# A nanobody against a Corallincola STAS/SEC14 domain-containing protein

The binder, a 112-residue nanobody, covered a helix near the C-terminus of a STAS/SEC14 domain-containing protein from Corallincola, along with neighbouring strands and loops. This surface mixed hydrophobic side chains with polar and acidic ones.

Target sequence: MEPHGYVELSWHDQLLTVIANESFNCEGIEQGVAQSVTAIEHRACDEFVRLEVLGEQVMTTRQGIELITAHYRWCLQHGAKAIAVVSPNANMFGHLFESLSVEPRFGIFKNQQQALVWLEQHLSTPSA

Starting nanobody: EVQLVESGGGLVQAGGSLRLSCVASGITINANLAAWYRQPPGNERDWVATIFRRAPFYADSVKGRFTVSRDNAKNTLYLQMNSLEPEDTATYYCWDLKNEIWGQGTLVTVSS

This is the structural model for those sequences.
């Protein structure tokens, strides 16, 4: 099946920004994860933080949520100190990502400035 | 002593431009999160723009019109404001996360 939904990835120093403005099928999620793995494996920095900026229209399937959840856990094992998801639909994504609610390095936000403050605090905290 | 001092505010006609500066003393503003906020008359302080390391972020209301930047040699954060509208009238504040301090503010008035 043809992928639907695309991400824009960019690095700025220790920040990986991922922008999405459309809905995704599972093939689109798999493609975005592959792009993300490549970007993370070839990064110039040791530790980083990840910002997901999700537009109002962004939705996916339950299977898509499971794939992304697995990928976020992979990121945390491969140098991510924190992951913030920013969405106008933050309450909905809080429900969908409930399995990550116990992970102190994962957060969901409506307010982009709050997410940025939170990510910088995690970058400033020494690894224990 | 640690201070943030904003300057560059003033009266400008709609459609005009201004460049705000925030000069830091007693700290280095080059490696952490710094931001611009504004407080319109009679309203709460609103986020405008942030520079996170080298990445800029903007509130929707200013995106495409405002540009945040910094000059490490001058220890200065900038806000270039273009295509100004009367709704941009506010006192503009610089904020530094690491030291959790605000500047004194600089007033921008946009008239027709």
């Amino acid at each position: 099946m043809e992928p639907h939904g695309y991400v824009e990835l960019s690095w700025h120093d220790q920040l990986l920004t991922v922008i999405a403005n459309e809905s995704f099928n599972c093939e689109g999620i798999e493609q975005g994860v592959a792009q993300s793995v490549t970007a993370i494996e070839h990064r110039a920095c040791d530790e980083f933080v990840r910002l997901e900026v999700l537009g109002e229209q962004v939705m996916t399937t339950r299977q898509g949520i499971e794939l992304i959840t697995a990928h976020y856990r992979w990121c945390l094992q491969h140098g991510a100190k924190a992951i913030a998801v920013v969405s106008p639909n933050a309450n909905m994504f809080g429900h969908l990502f409930e399995s990550l609610s116990v992970e102190p390095r994962f957060g969901i936000f409506k307010n982009q400035q709050q997410a940025l403050v939170w990510l910088e605090q995690h970058l400033s905290t020494p690894s224990a | 002593e640690v201070q943030l001092v904003e300057s560059g505010g003033g009266l400008v006609q709609a459609g005009g431009s201004l460049r705000l500066s925030c000069v830091a003393s007693g700290i280095t503003i080059n490696a952490n999160l710094a931001a611009w906020y504004r407080q319109p008359p009679g309203n709460e302080r609103d986020w405008v723009a942030t520079i996170f390391r080298r990445a800029p972020f903007y509130a929707d209301s200013v995106k495409g019109r405002f540009t945040v930047s910094r000059d490490n040699a001058k220890n200065t954060l900038y806000l270039q404001m273009n295509s100004l509208e009367p709704e941009d009238t506010a006192t503009y504040y610089c904020w530094d996360l690491k030291n959790e301090i605000w500047g004194q503010g600089t007033l921008v008035t946009v008239s027709s």

Residues are numbered sequentially along each chain, rather than by an antibody scheme. The target's helix presented Gln113, Leu116, Val117, Leu119 and Glu120, its strands contributed His12, Leu15, Val49 and Leu51, and its loops added Asp13 and Leu123. The nanobody met them with its three binding loops (CDR1, CDR2 and CDR3) and with framework residues Tyr37 and Trp47.

All structures and binding effects here are model predictions, and experiments might show something different. Every mutation was made in the nanobody, on the best design so far, and judged against that design.

## 1. Ala55→Gln + Phe57→His

In CDR2, Ala55 rested against the target's His12, while Phe57 lay on its Leu15, Leu51 and Leu116. Predicted affinity fell sharply, and the starting design was kept.

Gln55 gained a hydrogen bond to His12. His57 gained one to the target's Gln112 and still touched Leu116, but lost Leu15 and Leu51. The new bonds probably could not repay the lost hydrophobic contact, although the two mutations were not tested separately.

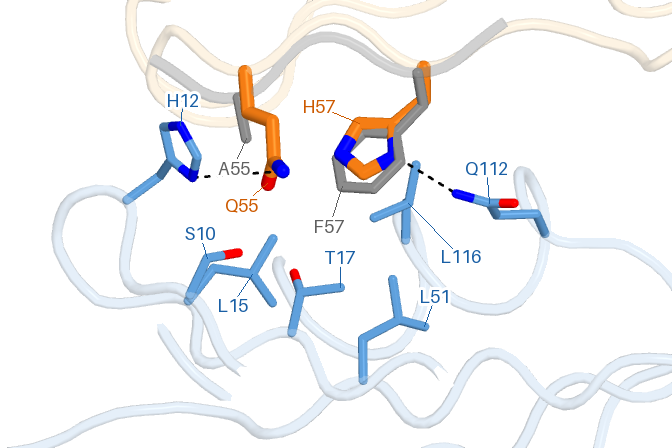
Ala55→Gln + Phe57→His near target His12, Leu15, Leu51, Gln112 and Leu116, with old side chains gray, new ones orange and target residues blue. Dashes in these pictures mark polar contacts in a single prediction; the discussion ignores those that don't recur across predictions.

## 2. Asn32→His + Arg54→Ser

Asn32 in CDR1 only grazed the target's Glu120, and Arg54 in CDR2 brushed its His12 and Asp13. The pair was predicted to improve binding, so both mutations were carried forward.

His32 remained marginal, whereas Ser54 made a backbone hydrogen bond to Asp13. A small residue may have let the loop settle closer, though a contribution from His32 could not be excluded.

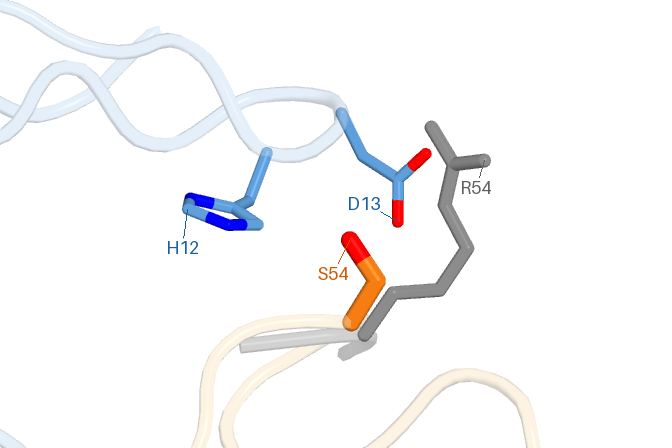
Arg54→Ser beside target His12 and Asp13.

## 3. Thr50→Asn + Phe57→Ile

Thr50 in CDR2 hydrogen-bonded to the target's Gln113 and touched Leu116, one of the leucines under Phe57. By the model, this design was far less likely to bind, and it was dropped.

No reliable binding geometry emerged, so new contacts could not be read. Asparagine lacks threonine's methyl group and isoleucine lacks a broad, flat ring, and either difference might have loosened the fit around Leu116.

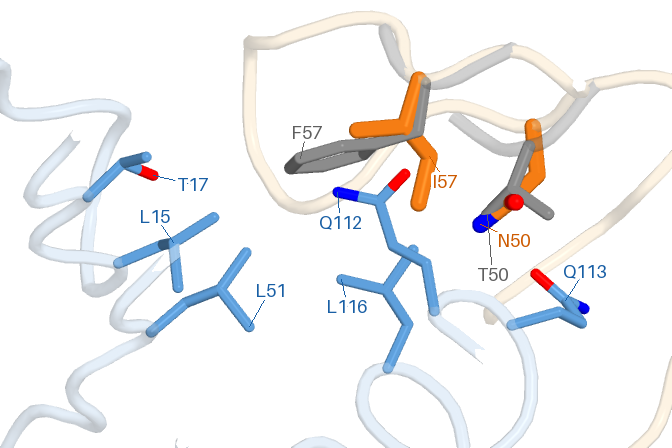
Thr50→Asn + Phe57→Ile laid onto the earlier design's pose, near target Leu15, Leu51, Gln113 and Leu116.

## 4. Thr50→Gln + Ala55→Thr

Thr50 bridged the target's Gln113 and Leu116, and Ala55 sat against its His12. These mutations were expected to reduce affinity greatly, and neither was kept.

The model again could not place the nanobody with confidence. Both replacements were larger, so crowding was a plausible but unconfirmed cause.

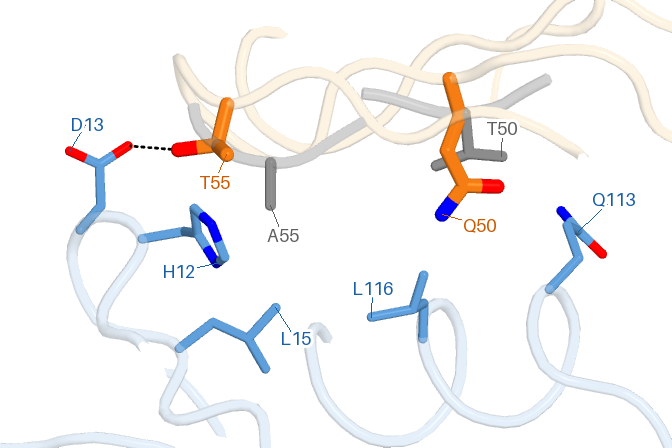
Thr50→Gln + Ala55→Thr near target His12, Gln113 and Leu116.

## 5. Ala31→Gly

Ala31 in CDR1 made only glancing contact with the target's Glu120. Predicted affinity rose, making this the best design so far.

Gly31 had no persistent target contact, so the contacts did not explain the gain. Glycine allows backbone shapes that other residues disfavor, which may have suited this loop.

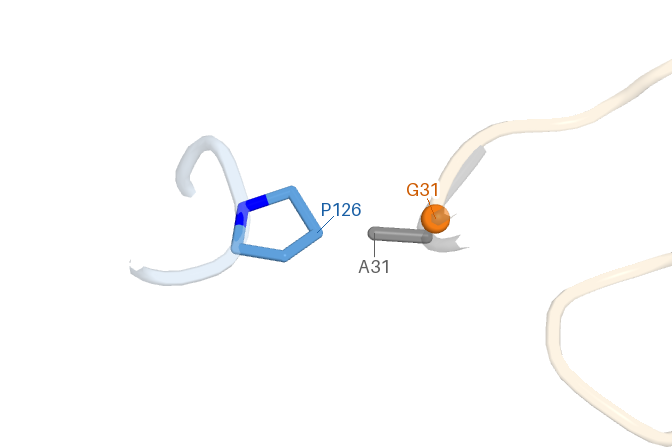
Ala31→Gly with target Pro126.

## 6. Phe57→Met

Phe57 covered the target's Leu15, Leu51 and Leu116. With methionine there, predicted affinity was much lower, and phenylalanine stayed.

Met57 touched His12, Leu15 and Leu116 but missed Leu51. The nanobody's Arg53 gained contacts with target Glu120 and Leu123, while its Tyr37 and Trp47 lost their hydrogen bonds to Gln113 and its Thr50 left Leu116. This single mutation suggested that hydrophobicity was not enough: the rigid ring probably helped seat the whole interface.

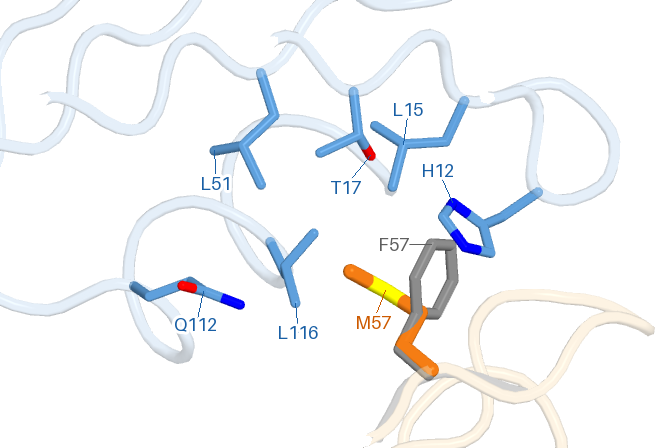
Phe57→Met with the old binder laid onto the new pose, near target His12, Leu15, Leu51 and Leu116.

## 7. Ile29→Leu + Lys98→Arg

Neither Ile29 in CDR1 nor Lys98 in CDR3 touched the target consistently. The substitutions were predicted to impair binding and were discarded.

The replacements made no lasting contact either, leaving the decline unexplained. Even conservative changes can alter how a loop folds.

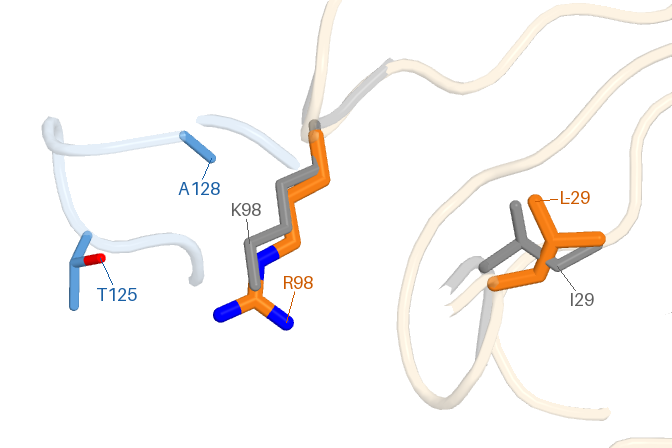
Ile29→Leu + Lys98→Arg with target Thr125 and Ala128.

## 8. Ala34→Leu + Leu97→Lys

Ala34 in CDR1 had no regular target contact, while Leu97 in CDR3 leaned on the target's Val117 and Glu120. Together the mutations were expected to enhance affinity, and both joined the best design so far.

Lys97 kept those contacts, reached the target's Gln121 and formed a salt bridge with Glu120. Lysine suits such a site because its hydrocarbon stem can lie against a valine while its charged tip meets an acid. Leu34 stayed off the target but might have helped from within the nanobody, so the credit belonged to the pair.

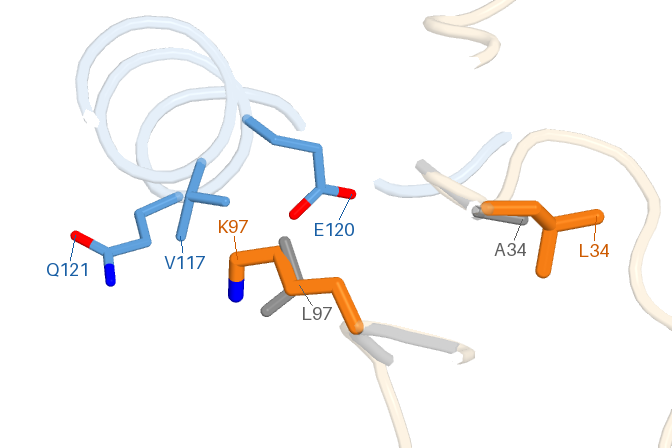
Ala34→Leu + Leu97→Lys with target Val117, Glu120 and Gln121.

## 9. Ala55→Gly + Lys97→Arg

Ala55 touched the target's His12, and Lys97 lay along its Val117 and Gln121 while pairing with Glu120. Predicted affinity fell steeply, so both residues were retained.

The predicted placement was too uncertain to interpret. Glycine may have loosened CDR2, or arginine's bulkier tip may have fitted poorly despite keeping the positive charge.

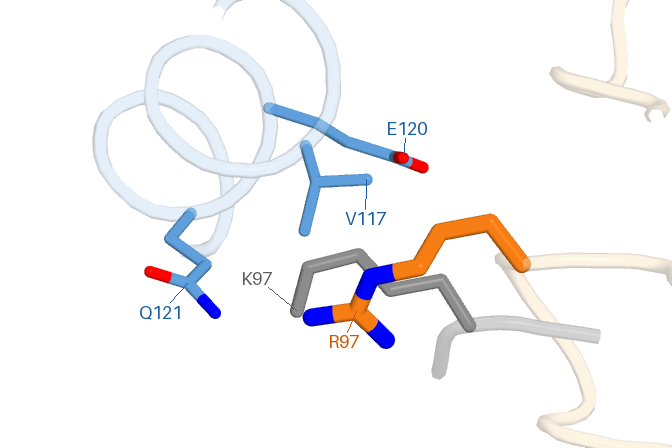
Lys97→Arg beside target Val117, Glu120 and Gln121.

## 10. Gly31→Ser + Thr50→Val

In the best design so far, Gly31 skimmed the target's Thr125 and Pro126, and Thr50 still engaged Gln113 and Leu116. The model rated the new design less likely to bind, and it was set aside.

Ser31 only brushed Pro126. Val50 touched Gln113 and Leu116 but, with a methyl in place of threonine's hydroxyl, lost the hydrogen bond. The nanobody's Trp47 also lost its bond to Gln113, and its Arg53 lost one to target Gln14. The hydroxyl therefore seemed useful, though giving up Gly31 may also have had a cost.

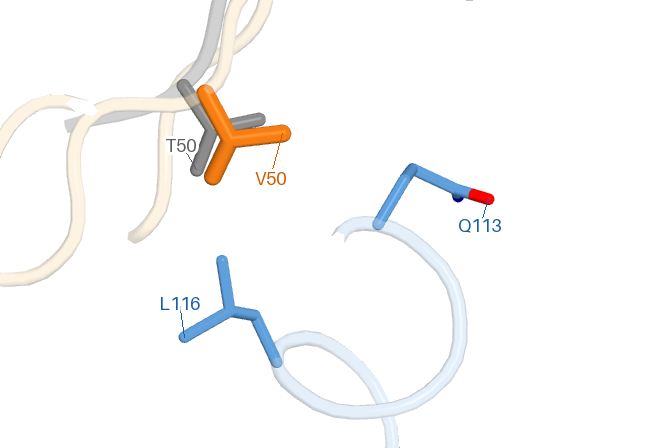
Thr50→Val against target Gln113 and Leu116.

## 11. Gly31→Leu + Trp95→Asn

Gly31 lay lightly against the target's Thr125 and Pro126, while Trp95 in CDR3 covered its Val117. The combination was predicted to impair binding severely and was not adopted.

Leu31 made fuller contact with Thr125 and Pro126, but Asn95 no longer held Val117. Among other changes, the nanobody's Tyr37 lost its bond to Gln113 and its Thr50 left Leu116. Added contact at the edge apparently could not offset weaker contact along the helix, though either mutation might have caused the disruption.

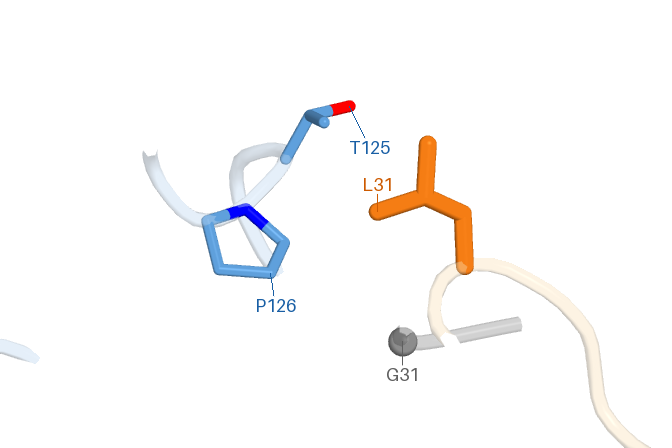
Gly31→Leu beside target Thr125 and Pro126.

## 12. Phe52→Val

Phe52 in CDR2 nestled among the target's Leu15, Val49, Leu116, Leu119, Glu120 and Leu123. Predicted affinity was far lower with valine, so Phe52 remained.

Val52 reached only Leu116, and the nanobody's Leu33 lost contact with that same residue. Valine was probably too short to fill this largely hydrophobic hollow between helix and strands.

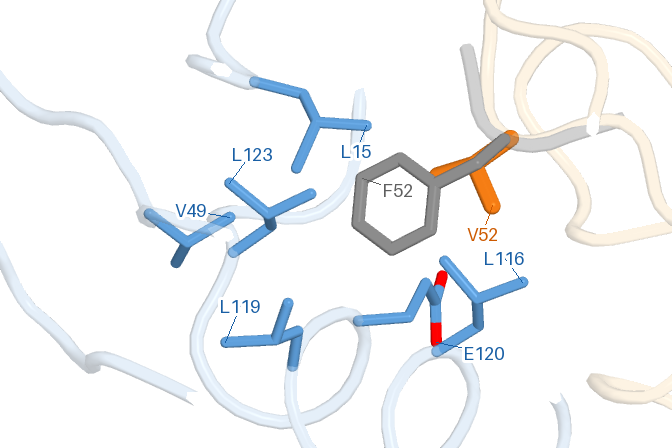
Phe52→Val among target Leu15, Val49, Leu116, Leu119, Glu120 and Leu123.

## 13. Phe52→Tyr + Arg53→Ile

Phe52 filled that hollow, while its CDR2 neighbour Arg53 touched the target's Asp13, formed a salt bridge with Glu120, and hydrogen-bonded to Gln14 and the Ser124 backbone. A large fall in predicted affinity followed, and the pair was rejected.

Tyr52 touched only Glu120. Ile53 lay against Asp13 and Gln14 without polar bonds, and the nanobody's Ser54 lost its hydrogen bonds to Asp13. Tyrosine's hydroxyl may have kept the ring out of the hollow, and isoleucine may have weakened the polar rim.

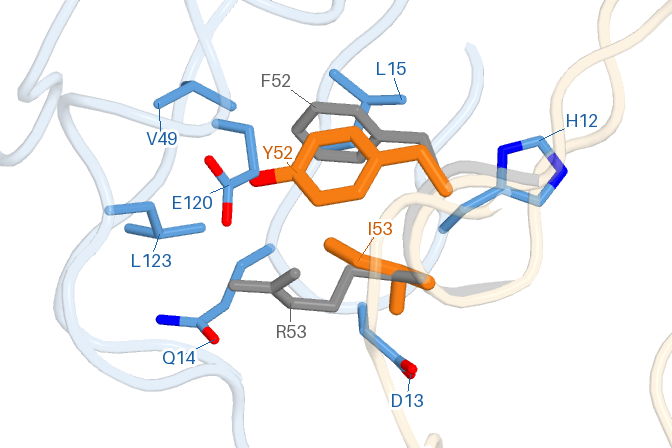
Phe52→Tyr + Arg53→Ile near target Asp13, Gln14, Leu15, Val49, Glu120 and Leu123.

## 14. Thr50→Leu + Phe52→Glu

Thr50 bonded to the target's Gln113, and both it and Phe52 touched Leu116. This design was much less likely to bind, according to the model, and was abandoned.

No trustworthy arrangement of the complex was found. Glutamate would bring a negative charge among hydrophobic residues and near the target's Glu120, while leucine could not replace threonine's hydrogen bond. Either could have been responsible.

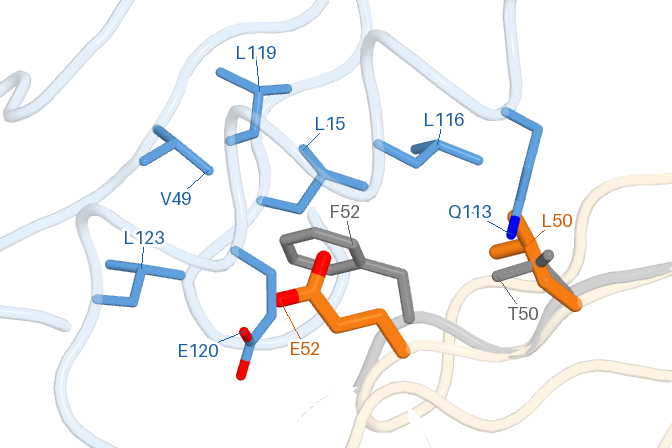
Thr50→Leu + Phe52→Glu laid onto the earlier design's pose, near target Leu15, Gln113, Leu116 and Glu120.

## 15. Arg53→Gln

Arg53 linked the target's Asp13 and Gln14 to its Glu120 and Ser124. Predicted affinity was essentially unchanged, and arginine was kept.

Gln53 gave up the salt bridge and the Ser124 bond, but touched Asp13 and Gln14 and hydrogen-bonded to both the side chain and backbone of Gln14. The charge thus appeared dispensable when other polar bonds took its place, something isoleucine's side chain had been unable to offer.

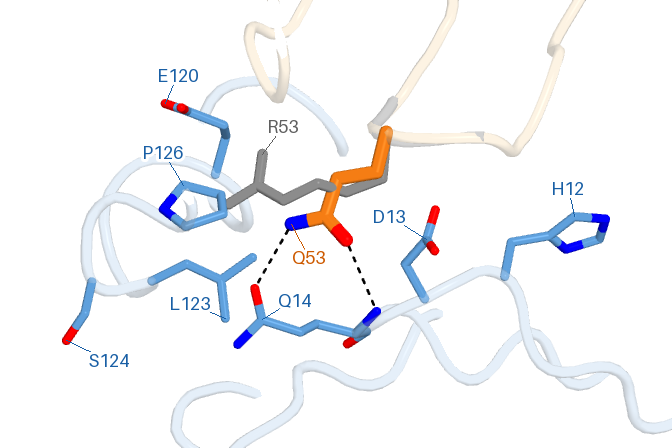
Arg53→Gln near target Asp13, Gln14, Glu120 and Ser124.

## 16. Phe57→Gly

Phe57 still lay across the target's Leu15, Leu51 and Leu116. Removing its side chain was expected to reduce affinity substantially, and the mutation was not kept.

Gly57 merely grazed the target's Gln112. The nanobody's Lys98 picked up target Thr125, while its Arg53 lost the bond to Gln14. As with the other replacements here, poorer coverage of the leucines was the likely cause.

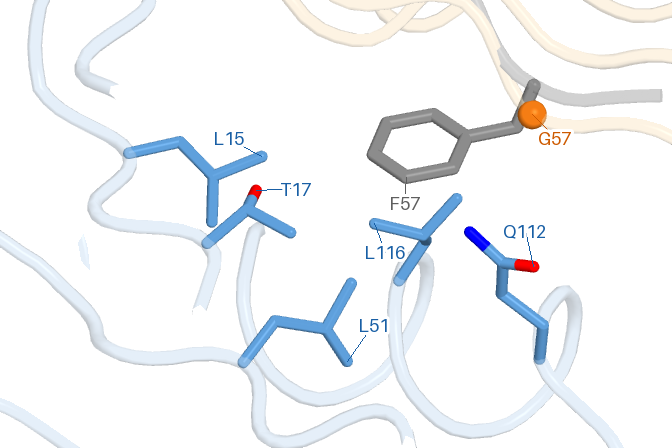
Phe57→Gly near target Leu15, Leu51, Gln112 and Leu116.

## The best design and what the target favors

Design 8 was the best overall, carrying Ala31→Gly + Asn32→His + Ala34→Leu + Arg54→Ser + Leu97→Lys. Its predicted affinity was far higher than the starting design's, and its interface was modelled with confidence.

Final nanobody: EVQLVESGGGLVQAGGSLRLSCVASGITINGHLLAWYRQPPGNERDWVATIFRSAPFYADSVKGRFTVSRDNAKNTLYLQMNSLEPEDTATYYCWDKKNEIWGQGTLVTVSS

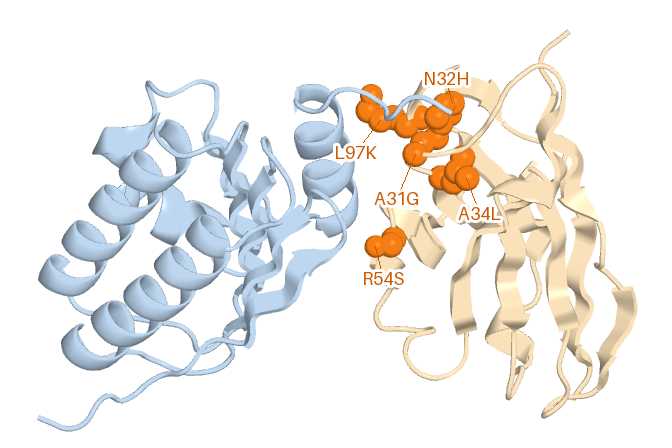
The whole final complex, with the target pale blue, the binder pale orange and side chains that differ from the start shown as orange spheres.

The predictions favored a hydrophobic core built on the nanobody's Phe52 and Phe57, covering target Leu15, Val49, Leu51, Leu116, Leu119 and Leu123. Beside it, they favored the small hydroxyl-bearing Thr50, which joined Tyr37 and Trp47 in hydrogen-bonding to target Gln113. The nanobody's Leu33 and Trp95 covered target Val117.

The gains came around the rim, where the model preferred Gly31 and, each as part of a pair, Ser54 at target Asp13 and Lys97 at target Glu120. Nanobody position 53 accepted either arginine or glutamine, both able to hydrogen-bond to target Gln14.

The predictions argued most strongly against smaller, more flexible or more polar replacements for either phenylalanine. Changes to Thr50, Ala55 and Trp95 also fared poorly, although each was tested only alongside another mutation. Overall, they favored adding polar contacts at the edge while leaving the aromatic core and the bonds to target Gln113 intact.